Fitting a minibinder to a bacterial DUF4399 protein

A histidine sits beside a valine in one loop of our target, a bacterial DUF4399 domain-containing protein, offering a ring that can both pack and hydrogen bond. The site around it is mostly loops, rich in proline and threonine, and the binder is a pair of helices, 70 residues in all.

Target sequence: MFMRRIILVASLGSISLASCGGEERGRTPASMSAGEHSGPPQVLIVEPADGDTVVGPAVTVRLQAHGLAIVPAGDTTPNSGHHHLFLDRDITPAGTPIPTEPGHIVHLGTGGDTYTFDSVAPGPHRLIAVVGDAVHVPLNPWVVDTVHFVVRAP

Starting binder: MSREERIERLRRQLVYLRILIDFIRDQVRRYLEEGNYSAAAYVAEELREYVELYRDTEEELIEELREAAQ

Every structure and binding effect here is computed by a prediction model, not measured. Each design makes substitutions in the parent sequence, the best binder so far, and is compared with it.

Problem: Is L20M an improvement over the parent sequence?

Solution: No, it is a predicted step backward. The binder's L20, on the first helix, nestles against the target's A73, V135 and H136. With methionine, the model cannot place the binder reliably. Both side chains are hydrophobic, so the longer, floppier shape may be the trouble.

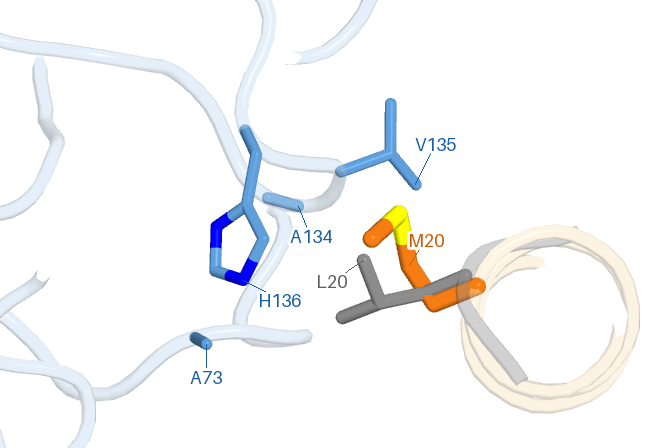
L20M overlaid on the parent pose near target A73, V135 and H136, with the old side chain gray, the new one orange and target residues blue. In every panel, a dashed line is a polar contact in that particular model; the text follows the consensus of the predictions, so the two can differ.

Problem: Would R9F/L17S/E46L hurt the binder's grip?

Solution: Yes, predicted binding weakens. In the parent, R9 has no steady partner, L17 rests on the target's G74, and E46, on the second helix, hydrogen bonds to the target's T100 and H107. Leucine cannot make those bonds and serine offers less packing surface, but the pose becomes uncertain and no single substitution can be blamed.

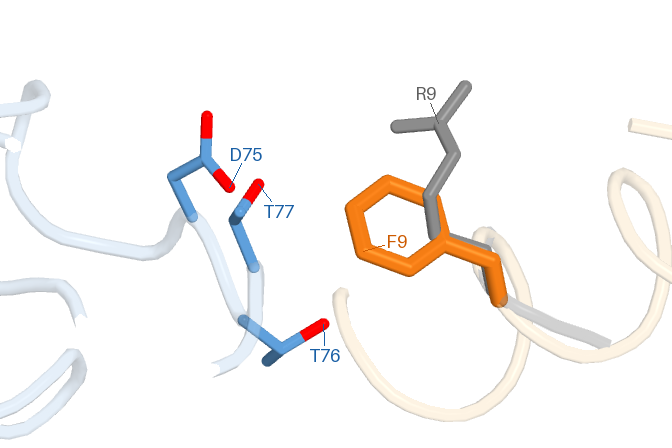
R9F overlaid on the parent pose near target D75, T76 and T77.

Problem: In the model, does L20Y/V43L tighten or loosen the complex?

Solution: It loosens it. Both substitutions enlarge an interface side chain: L20 faces the target's A73, V135 and H136, and V43 meets its T100. No dependable arrangement emerges, perhaps because of crowding at either spot.

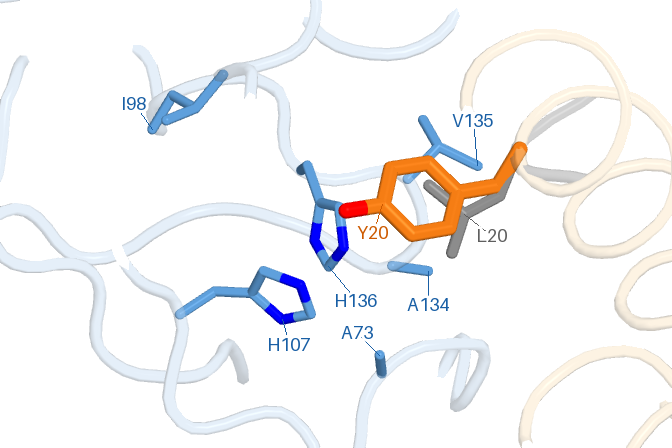
L20Y overlaid on the parent pose near target A73, V135 and H136.

Problem: Does L20A/Q27E improve on the parent?

Solution: No, it is predicted to be on par, so the parent stays. Alanine only grazes the target's H136, giving up most of leucine's packing. E27, further along the first helix, keeps glutamine's contact with the target's P99 and its hydrogen bond to the T100 backbone, and also leans on T100. The binder shifts, bringing its Y16 against the target's A134 and its I19 against V135, which may make up for the loss.

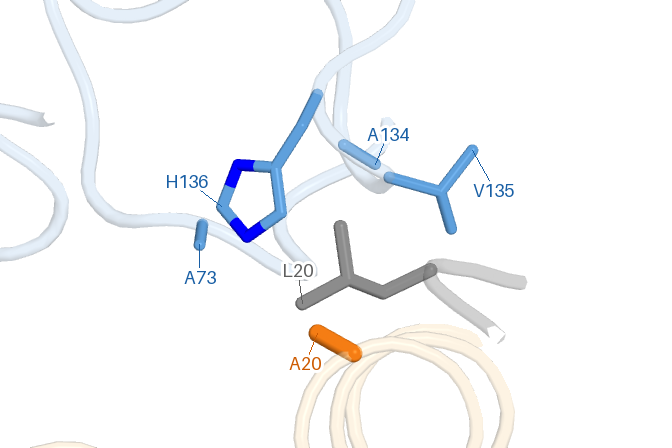
L20A beside target A73, A134, V135 and H136.

Problem: Would Y16W/L20N weaken the binder's hold?

Solution: Yes, the model expects a weaker hold and finds no convincing pose. The parent's Y16 lies against the target's T76 and V135, one helical turn from L20. Tryptophan adds bulk, while asparagine puts a polar amide on a largely hydrophobic patch; either could be responsible.

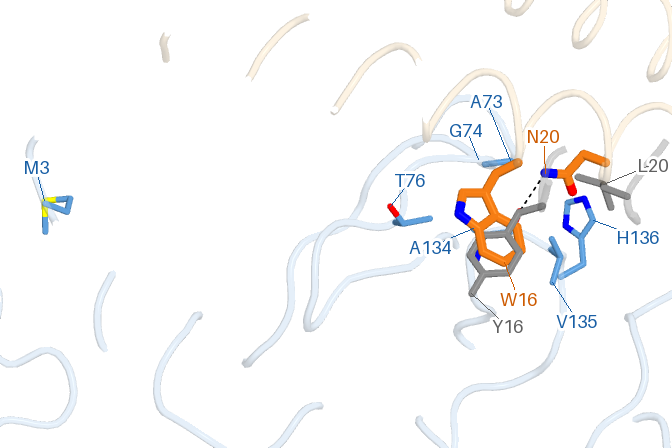
Y16W/L20N near target A73, T76, V135 and H136.

Problem: Does E46R tighten or loosen the modelled complex?

Solution: It loosens it, leaving the binder's position in doubt. Glutamate accepts hydrogen bonds from the target's T100 and H107. Arginine is longer, positive and a donor, so it probably cannot reproduce that arrangement.

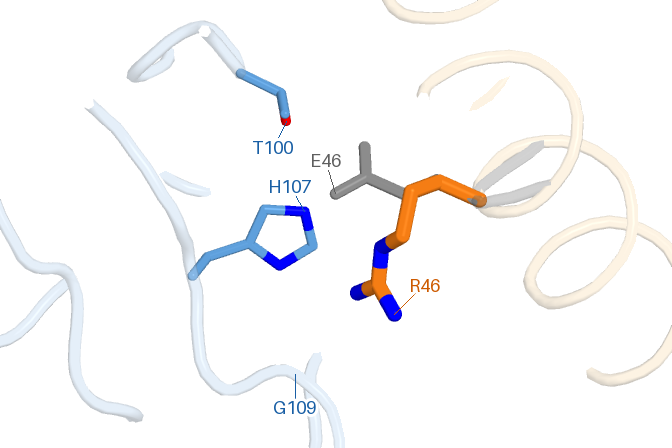
E46R overlaid on the parent pose near target T100, H107 and G109.

Problem: Is Q27N/E46V a step up from the parent?

Solution: No, it is computed to be a step down, with no reliable placement. The binder's Q27 and E46 both hydrogen bond to the target's T100, through its backbone in Q27's case. Asparagine may be too short to reach, and valine has no polar group, though their effects cannot be separated.

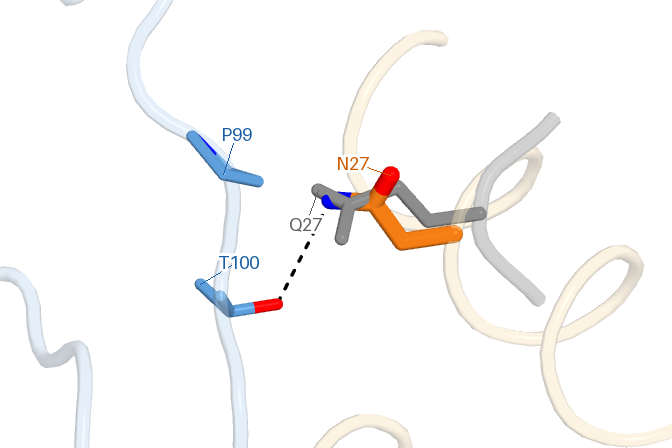
Q27N beside target P99 and T100.

Problem: Would L17M hurt the grip?

Solution: No, predicted binding holds steady, and the parent is kept. The pose moves, but methionine covers the target's G74 as leucine does. Glycine has no side chain to fit around, which may explain why either shape serves.

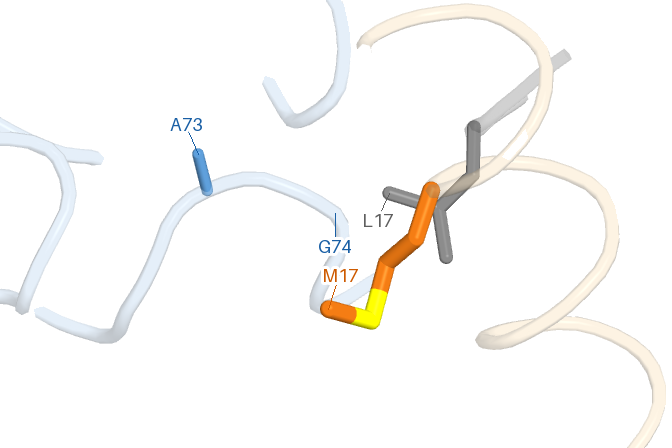
L17M beside target A73 and G74.

Problem: In the model, is the complex tighter or looser with Q13W?

Solution: Looser. The binder's Q13, on the first helix, only brushes the target's G74 and D75, yet tryptophan leaves the docking unresolved. A light contact need not mean there is room for a large, rigid ring.

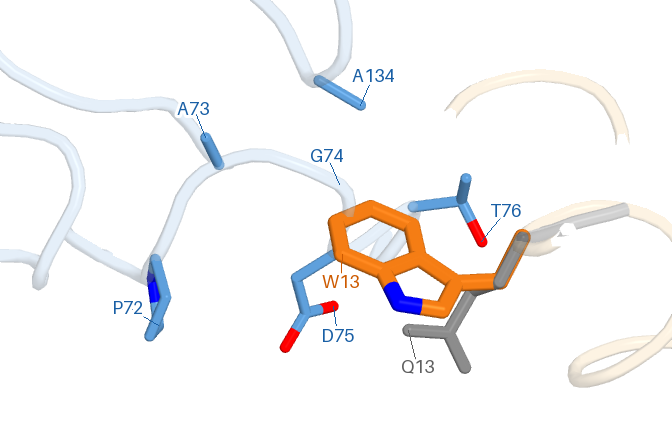
Q13W overlaid on the parent pose near target G74, D75 and T76.

Problem: Is A39S/L53M an improvement?

Solution: Yes, a predicted improvement, and it becomes the parent sequence. Both positions lie on the second helix. S39 touches the target's P102 just as alanine does. Where leucine grazes the target's A73, the longer M53 also reaches lightly toward P72 and G109. The binder resettles with its I19 against the target's V135. That added packing may help, but neither substitution can claim the credit alone.

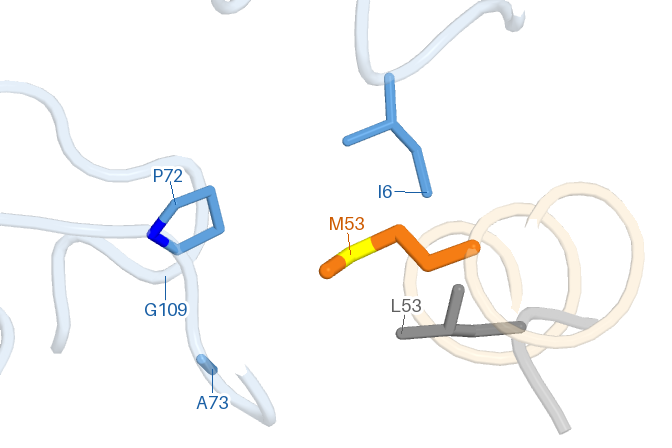
L53M near target P72, A73 and G109.

Problem: Would L20Q/Q27V/E63I damage the binder's hold?

Solution: Yes, predicted binding drops sharply and the pose becomes unreliable. Glutamine brings a polar group to the target's A73 and V135, while valine cannot keep the binder's hydrogen bond to the target's T100 backbone. E63 has no lasting target contact, so the other two substitutions are the likelier causes.

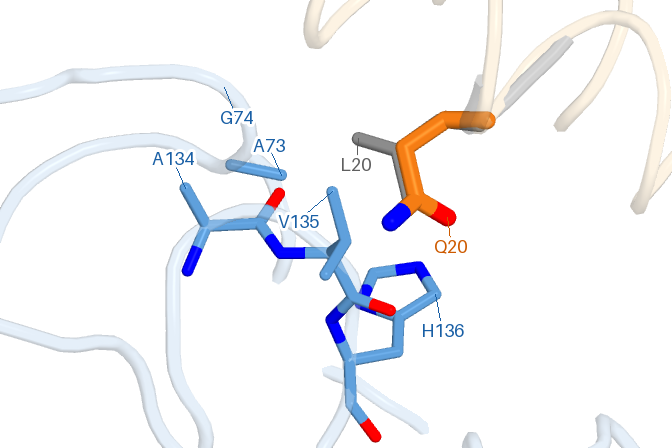
L20Q overlaid on the parent pose near target A73, V135 and H136.

Problem: Does E46D tighten or loosen the computed complex?

Solution: It loosens it greatly. In this parent, E46 lies against the target's T100 and hydrogen bonds to it. Aspartate keeps the charge but is one carbon shorter, and the model no longer settles on a pose. Reach appears to matter, and negative charge alone is not enough.

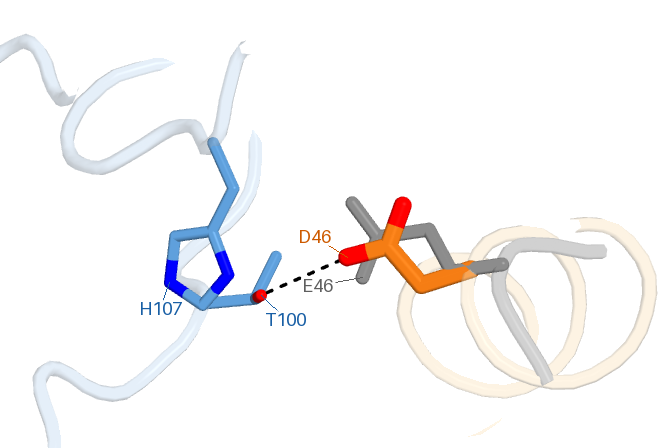
E46D beside target T100 and H107.

Problem: Does Y16N improve on the parent?

Solution: Yes, by a large predicted margin, and it is carried forward. Tyrosine spreads across the target's G74, T76, A134 and V135. Asparagine lets go of T76, keeps the others and hydrogen bonds to the G74 backbone. The binder's R9 also gains a hydrogen bond to the target's T76. A small amide seems to suit this exposed backbone, and removing the ring may open the way for arginine.

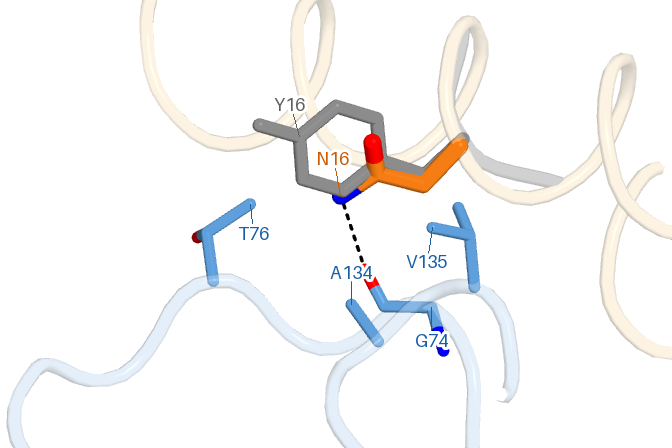
Y16N among target G74, T76, A134 and V135.

Problem: Would L20F hurt the grip?

Solution: Yes, predicted binding is far weaker, with no trustworthy pose. Phenylalanine is hydrophobic like leucine, but its ring is broad and stiff. Together with L20M, this suggests that the space by the target's A73, V135 and H136 has little room to spare.

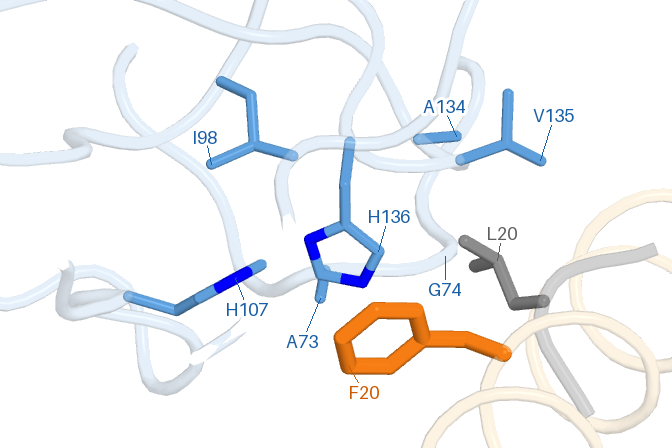
L20F near target A73, V135 and H136.

Problem: In the model, does R11A/R29E/S39A tighten or loosen the complex?

Solution: It tightens it, giving a new parent sequence. Binder positions 11 and 29 have no steady target contact before or after, and the restored A39 still meets the target's P102, so serine is evidently not required there. The pose shifts, and the binder's Y50 gains packing against the target's H136. The contacts do not reveal which substitution is responsible.

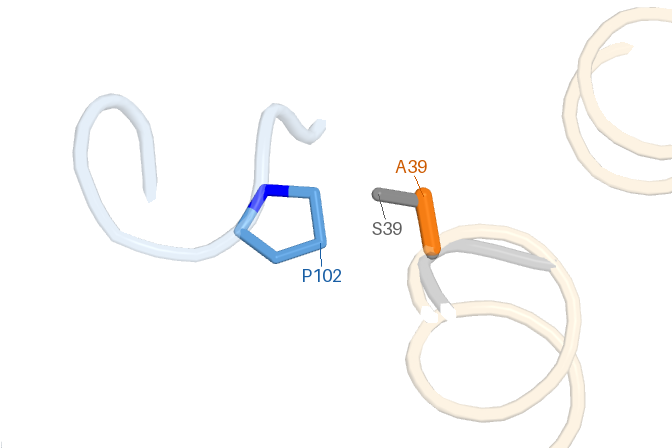
S39A beside target P102, with the old binder overlaid on the new pose.

Problem: Is E33W an improvement over the parent?

Solution: No, it is predicted to be about level and is not kept. The binder shifts, but neither glutamate nor tryptophan at this first-helix position makes lasting contact with the target, so the ring has no evident work to do.

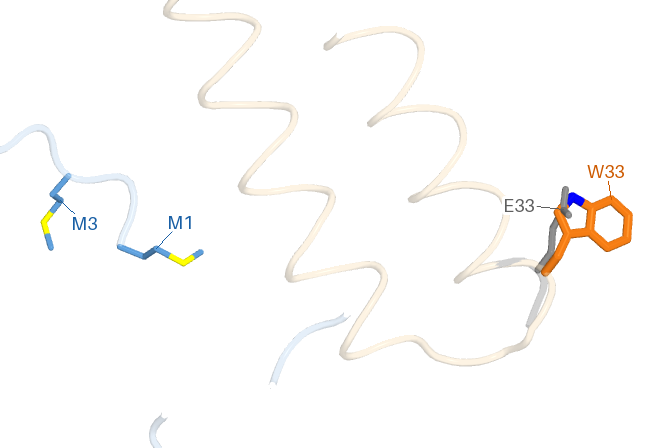
E33W with target M1 and M3.

Problem: Would L32F/A44E/Y50Q weaken the hold?

Solution: Yes, the computed hold is weaker. Binder positions 32 and 44 stay off the interface. Y50 rests against the target's A73 and H136 and hydrogen bonds to the histidine, whereas glutamine merely skims A73 and G109. The binder moves and its Q13 picks up the target's G74. Losing tyrosine's ring and hydroxyl is the likeliest cause, though it is not tested alone.

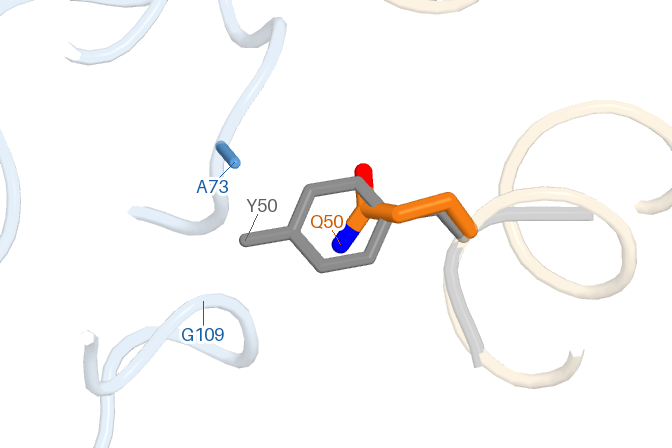
Y50Q near target A73 and G109, with the old binder overlaid on the new pose.

Problem: Does Y42M/E46L tighten or loosen the modelled complex?

Solution: It loosens it severely, and no credible pose remains. The binder's Y42 covers the target's T100 and P102 and hydrogen bonds to Y115, while E46, a turn away, bonds to T100. Neither replacement can supply those bonds, and hydrophobic surface apparently does not compensate.

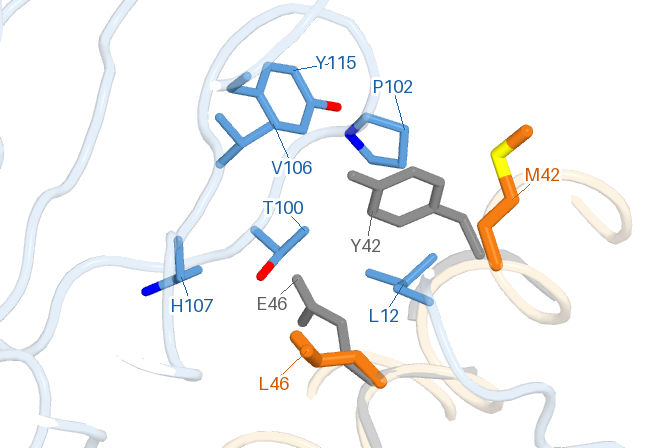
Y42M/E46L overlaid on the parent pose near target T100, P102 and Y115.

The best design overall carries R11A/Y16N/R29E/L53M. It is predicted to bind far better than the starting binder, and the model is confident in its interface.

Final binder: MSREERIERLARQLVNLRILIDFIRDQVERYLEEGNYSAAAYVAEELREYVEMYRDTEEELIEELREAAQ

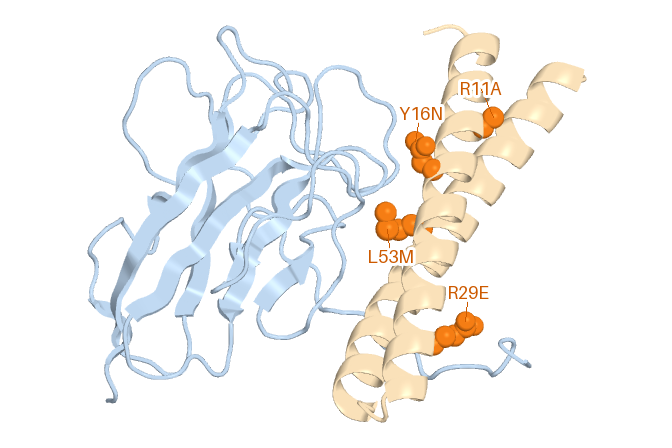
The final complex, with the target pale blue, the binder pale orange and side chains that differ from the start as orange spheres.

What does this target want? Along its G74 to T77 loop, the predictions favor polar partners: a small amide at binder position 16 for the G74 backbone, and R9 bonding to T76 and T77. Leucine or methionine serves at 17, while tryptophan at 13 is best avoided.

At the target's A73, V135 and H136, they favor a compact hydrophobic residue at binder position 20, supported by I19 and by Y50 with its bond to the histidine. Leucine fits, and alanine is tolerated alongside Q27E, but every design with a longer, aromatic or polar residue at 20 fares worse in the model.

Along the target's P97 to P102 stretch, the binder's F23, A39 and V43 supply packing, Q27 and Y31 bond to the T100 backbone, and Y42 reaches the target's Y115. Here the predictions favor keeping glutamine or glutamate at 27 and glutamate at 46, and they argue against shortening that glutamate, reversing its charge or trading these hydrogen bonds for hydrophobic side chains.